# Mutational analysis of a minibinder against a Pop8-like domain

Target, the Pop8-like domain-containing protein of ribonucleases P/MRP from Physalacriaceae: MNTDYHYMRFSVSPKTADALSLRQAIQSALVQTFGIAGGSIYLDILWVVEDGNEMVLRTTKGDSTMIVAAVTSALTPRISLEKESSFLPALCSISAALDEEDI

Starting 73-residue minibinder: SAEQEARGREVLAQYSLRKAKALLKVSEKLLKIMEAQHANPKANPYITITAEELKQFKADIELIKKVIAEAEQ

Structure prediction before any mutation:
């Protein structure tokens, strides 16, 4: 468990490209939901989609449920779970690439 | 690792060949972004990409290529 990371992709509305603002929103939601202990939950933002409508996080498998529960209470920005996986490439959105089909 | 490869293959089993090819394209573009962030962490100090993550992500991309090649033979 502790040596295995878990990855999550969240949608964000309104768009929030600033990684500090996103981190603060998540940490505030964790503290609001779980108190001071929520503030010590480890998470890293791995990337933010250029227009700020999605982000991908790394956490531990044990903490992912708490993060999801907390962020569903956030109102601004709204943060919703789109996908999770232990295989990081699976978090890439491929719908646009499938629609465009190369050549 | 053998364990991480097995996890990747389990996930990739849910992808059609067409979807796996699309995943490879997107993953290769993302790798360049992750490499740039790792090389210049001060550009965005709240995004963390470690050398170990880059190594693992590169290995994951090679696995996608391998699975595609196996499906095409």

The site combined a largely nonpolar stretch of the target, from F87 to L98, with a strand carrying D44, I45, L46 and W47. The binder's three helices covered the first region, while its loop from Y46 to I49 lay along the strand and reached target A19 and L20. The target's R58 and K83 offered polar partners.

All structures and outcomes described here are computed predictions, and none was tested by experiment. Each mutant was compared with the parent sequence, meaning the best design up to that point, initially the starting minibinder. Mutations always refer to the binder.

## L23F/S27D/F57W

Of the parent sequence and the L23F/S27D/F57W mutant, the parent was predicted to bind far better. The mutant had no reliable bound structure. In the parent, binder L23 and S27 in helix 2 and F57 in helix 3 surrounded target P89. Larger rings may have crowded this patch, and aspartate brought a charge to it, but these effects could not be separated.

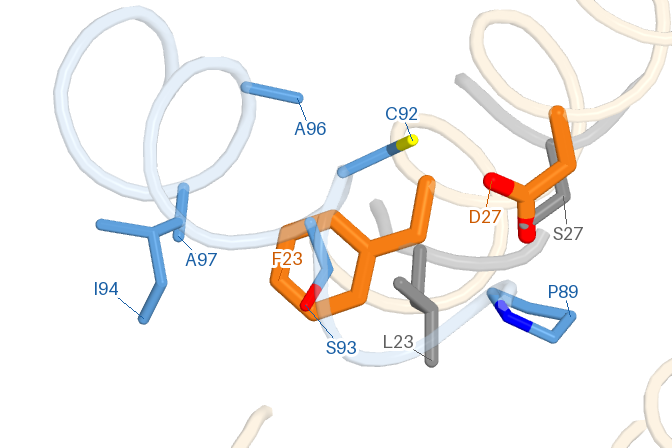
L23F and S27D near target P89, C92 and I94, with old side chains in gray, new ones in orange and target residues in blue. The close-ups each come from a single predicted structure, whose polar contacts are dashed; the discussion ignores those that don't recur across predictions.

## E53R

The E53R mutant looked like a large step backward in the model, and it could not be placed on the target with confidence. Binder E53, in helix 3, had rested against target L46 and formed a salt bridge with target R58. Reversing the charge probably turned that attraction into repulsion.

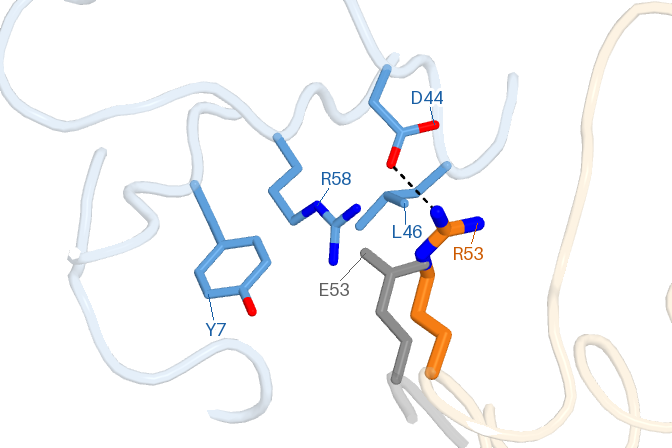
E53R beside target L46 and R58.

## L12F/L30I/T48I

L12F/L30I/T48I greatly weakened predicted binding. Binder F12 still met target F87, and I30 kept the contact with target W47 while adding C92. In the loop, I48 retained threonine's packing on target D44 and its backbone hydrogen bond to target I45, which needs no particular side chain. With so much preserved, the contacts did not explain the decline.

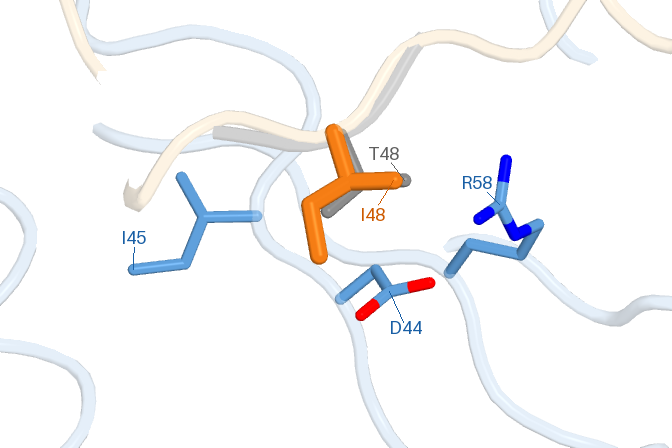
T48I with target D44, I45 and R58.

## L23F

Between the parent sequence and the single mutant L23F, the prediction strongly favored the parent. Binder L23 had fitted against target P89 and I94, whereas phenylalanine gave no dependable pose. Both side chains are hydrophobic, so the likely difficulty was shape: a broad, rigid ring may not fit where a branched aliphatic group does.

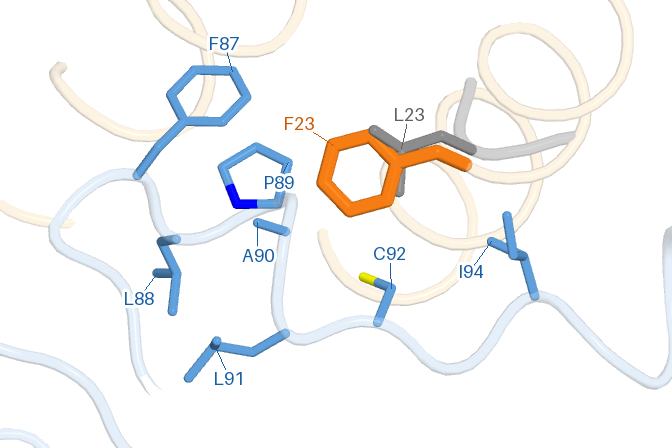
L23F laid onto the parent's pose, near target P89, C92 and I94.

## V11H

The V11H mutant appeared to be a major setback for predicted binding. Histidine, in helix 1, still packed against target F87 as valine had, but the hydrogen bond from binder Y15 to target K83 disappeared. The larger, more polar ring may have suited F87 less well and disturbed its neighbors.

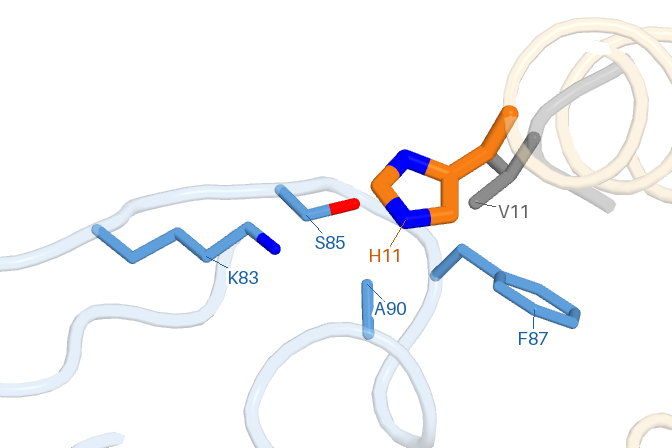
V11H among target K83, S85, F87 and A90.

## K25Q/E53Q/I64W

K25Q/E53Q/I64W sharply reduced expected binding and left the complex poorly defined. Binder K25 had made no lasting target contact. E53Q removed the charge that paired with target R58, while I64W put a bulky indole where helix 3 met target F87 and P89. Either could have contributed, but neither was tested alone.

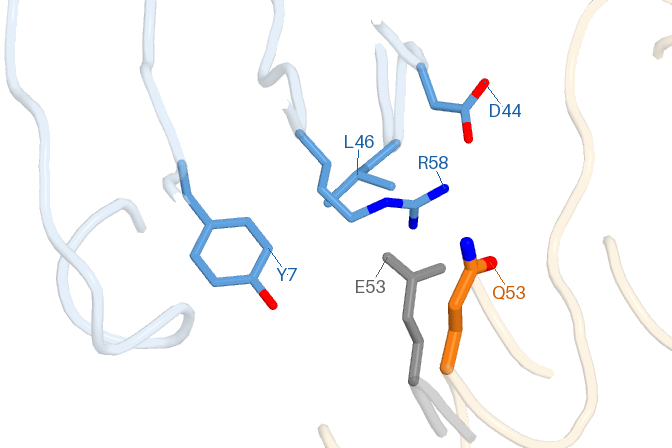
E53Q laid onto the parent's pose, near target L46 and R58.

## K25I/Y46L/F57Y

Compared with the K25I/Y46L/F57Y mutant, the parent sequence was by far the better predicted binder. Binder position 25 stayed clear of the target, the new leucine still met target A19 and L20, and Y57 still met target L88 and P89. However, binder T48 lost its packing on target D44 and its backbone bond to target I45. Replacing the nearby tyrosine may have loosened the loop, although the added hydroxyl at position 57 could also have been costly.

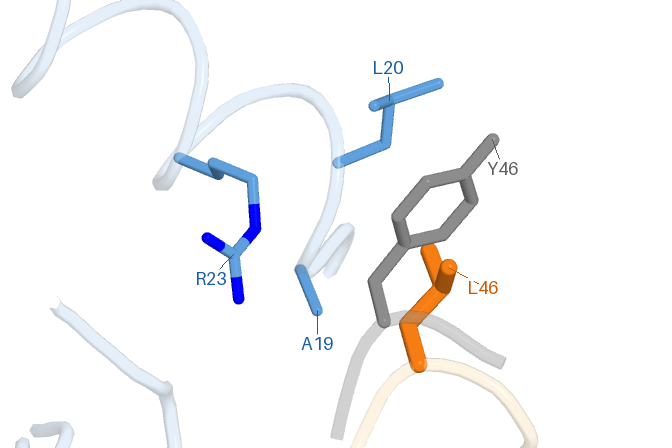
Y46L facing target A19, L20 and R23.

## L23S/F57L/L63S

The L23S/F57L/L63S mutant looked much poorer than the parent sequence in the calculation, which found no convincing pose. Binder L23 and F57 had both packed on target P89, and L63 had grazed target F87. All three replacements were smaller, and the serines were polar, so the mutant probably lacked hydrophobic surface for the interface or for its own core.

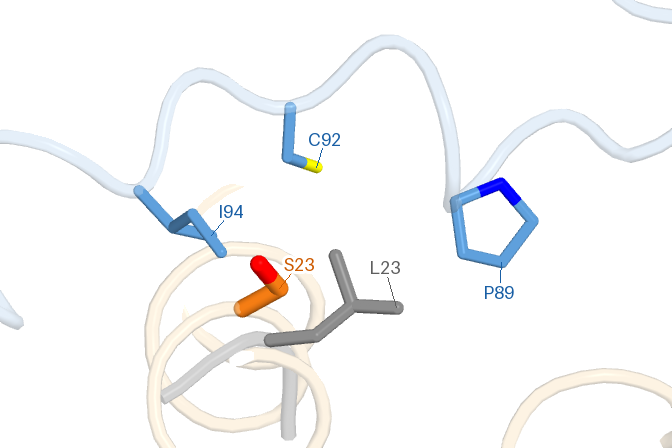
L23S laid onto the parent's pose, near target P89, C92 and I94.

## Q4E/A22G/L23F

Q4E/A22G/L23F severely weakened modelled binding, and the mutant's position on the target was uncertain. Binder Q4 had no persistent target contact. A22G removed a methyl group that lay against target I94 and L98, and glycine also tends to destabilize helices. Since L23F alone had already been very unfavorable, little could be concluded about the other two mutations.

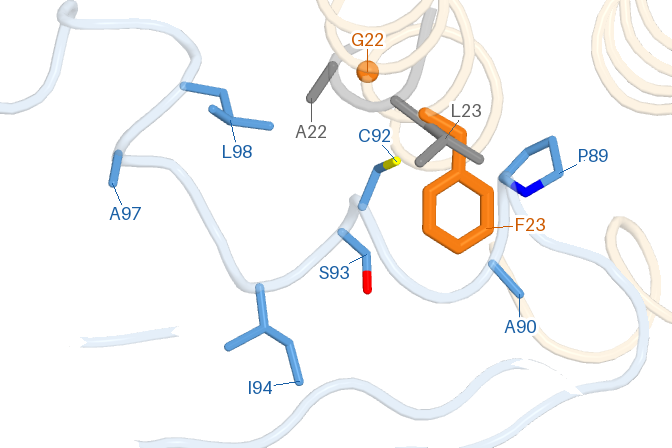
L23F and A22G near target P89, I94 and L98.

## R7E/G8L/A22V

Of the parent sequence and R7E/G8L/A22V, the parent was expected to bind much more strongly. No trustworthy complex emerged for the mutant. In helix 1, binder R7 and G8 had only brushed target S86 and F87, respectively. Valine may have been too wide for the alanine's place against target I94 and L98, though the charge reversal and the added leucine were also possible causes.

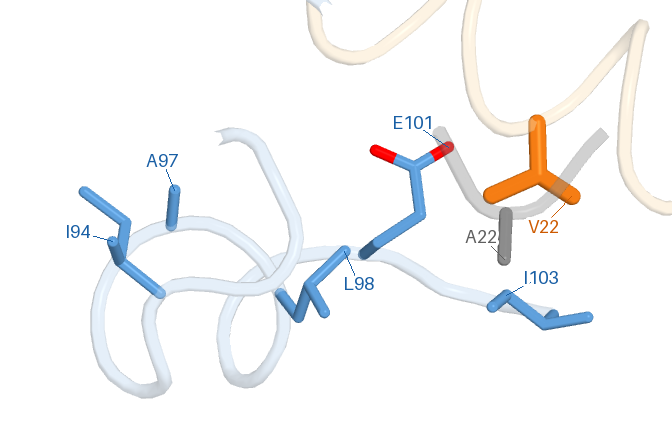
A22V beside target I94, A97 and L98.

## L30E

The L30E mutant looked like a substantial loss in predicted binding, with no well-defined pose. Binder L30, in helix 2, had packed against target W47. A carboxylate is costly to remove from water, and the tryptophan offered no opposite charge in return, which may explain the result.

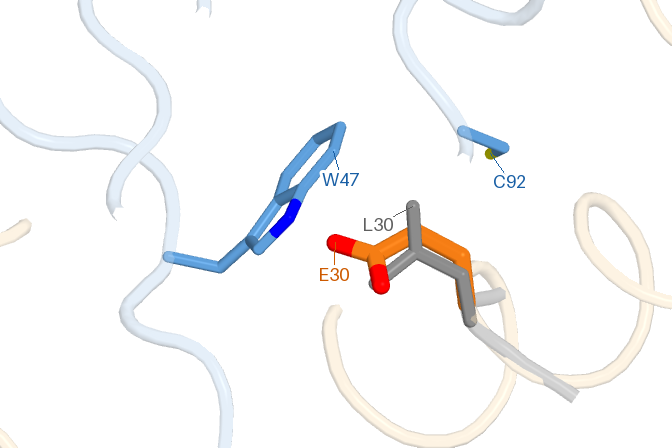
L30E laid onto the parent's pose, near target W47 and C92.

## L30Q

L30Q strengthened predicted binding, and the mutant became the parent sequence. Glutamine kept the packing on target W47 and also reached target C92. Its similarity in shape to glutamate suggested that this position accepted polarity but not negative charge. The C92 contact was unlikely to be the whole explanation, since isoleucine had also made it in L12F/L30I/T48I.

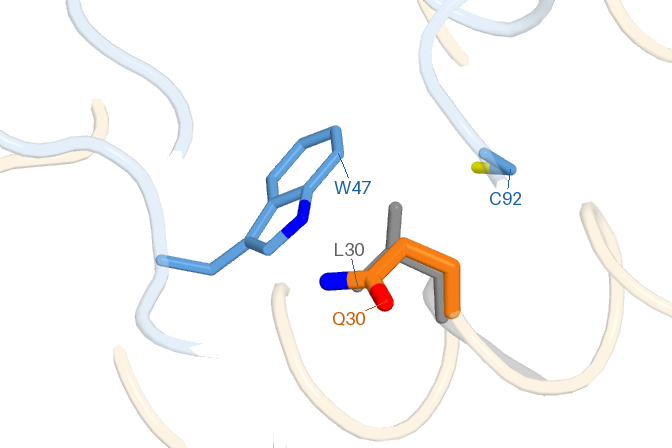
L30Q with target W47 and C92.

## E53R

Of the new parent sequence and its E53R mutant, the parent was again far ahead in predicted binding. The mutant once more lacked a credible pose. As before, the mutation removed a salt bridge and set a positive charge beside target R58, and glutamine at binder position 30 did not compensate.

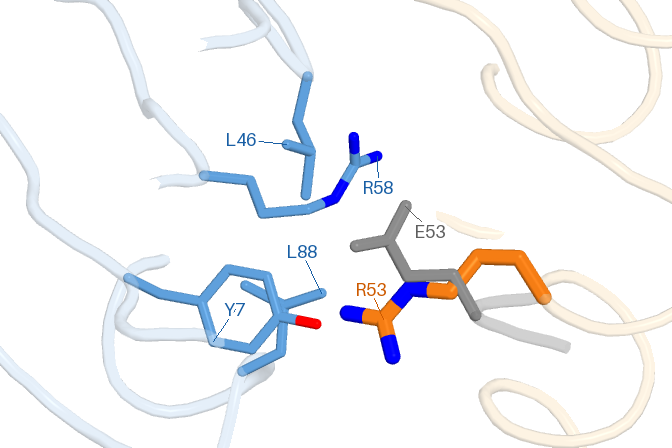
E53R laid onto the parent's pose, near target Y7, L46, R58 and L88.

## R18Q/I49L/D60W

The R18Q/I49L/D60W mutant appeared much weaker in the model. In this parent, binder R18 packed on target L98, hydrogen-bonded to its backbone and formed salt bridges with target E101 and D102. Glutamine merely grazed D102. Binder L49 packed more closely on target L46, and W60 kept aspartate's contacts with target F87 and P89.

Elsewhere, binder R7 and Q56 gained target F87, and E53 gained target L88. Binder L12, Y15 and A22 lost their links to target F87, K83 and I94, respectively. Losing the arginine was a plausible cause of the decline, but so was a shift around the tryptophan.

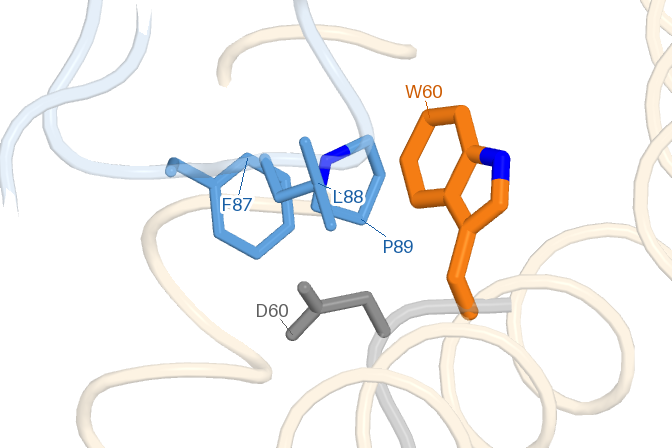
D60W beside target F87, L88 and P89.

## S27T/N44D/E53L

S27T/N44D/E53L improved predicted binding, and all three mutations joined L30Q in the parent sequence. Binder T27 packed on target P89 and C92, which serine had only skimmed, presumably helped by its extra methyl group. Binder position 44, in the loop, remained at the edge of target A19.

Binder L53 packed on target L46 and R58, while the neighboring binder E52 took over the salt bridge. Position 53 therefore did not need to be acidic in this setting. Leucine may have supplied nonpolar packing without the repulsion of arginine, although no single mutation could be credited with the gain.

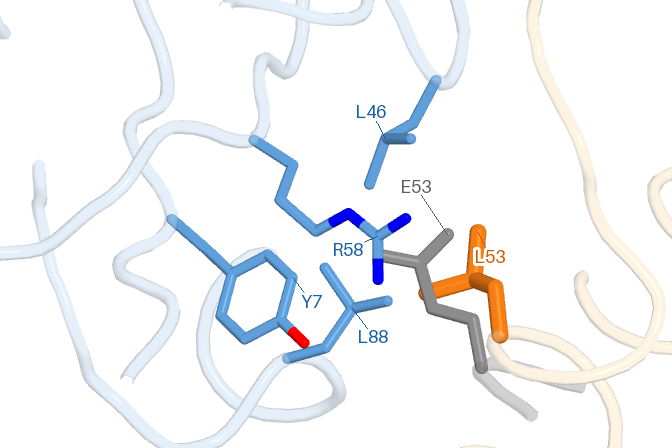
E53L among target Y7, L46, R58 and L88.

## G8W/Y15M/L23F

Between the parent sequence and G8W/Y15M/L23F, the parent was predicted to be much the stronger binder. Binder W8 covered target F87, P89 and A90, where glycine had hardly touched F87. M15 lost tyrosine's light contacts with target K83, A90 and I94. F23 had a defined pose this time, keeping target P89 but exchanging I94 for A90 and C92.

Binder Q4 and R7 gained target F87, and L53 gained target Y7. Meanwhile, binder V11 and L12 left F87, and R18 stopped packing on target L98. The large rings seemed to have displaced established packing, and the mutations were not retained.

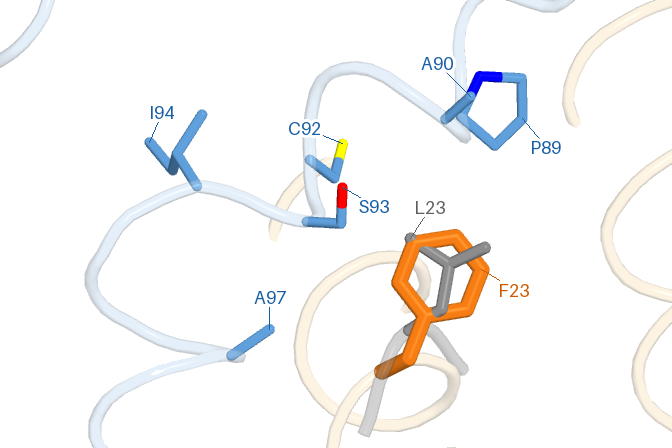
L23F near target P89, A90, C92 and I94.

## The final design

The best design carried S27T/L30Q/N44D/E53L. It was predicted to bind far better than the starting minibinder, and its interface was modelled with confidence.

Final sequence: SAEQEARGREVLAQYSLRKAKALLKVTEKQLKIMEAQHANPKADPYITITAELLKQFKADIELIKKVIAEAEQ

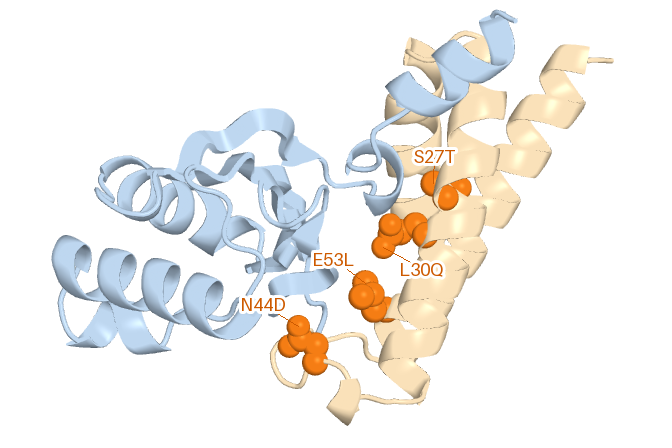
The final complex, with the target in pale blue, the binder in pale orange and side chains that differ from the start as orange spheres.

## What the target wants from a binder

The predictions favored closely fitted nonpolar packing around target F87, P89 and I94. Binder V11, L12 and I64 met F87, and F57 covered L88 and P89, with D60 alongside. Helix 2 supplied a small alanine at 22, an aliphatic leucine at 23 and threonine at 27. Target W47 was met by neutral Q30 and by M34. Along the target's strand, the favored designs kept the hydrophobic loop residues Y46, I47 and I49 and the backbone bond from T48 to target I45.

Complementary charges bordered this surface. Binder R7, R18, K25 and E52 paired with target D4, D102, E100 and R58, respectively, and leucine at binder position 53 was favored with E52 serving R58.

The clearest mutations to avoid, each unfavorable alone in the predictions, were V11H, L23F, L30E and E53R. Mutants that put tryptophan at binder position 8, 57, 60 or 64, changed A22 or removed R18 also fared poorly, although those changes were seen only in combinations.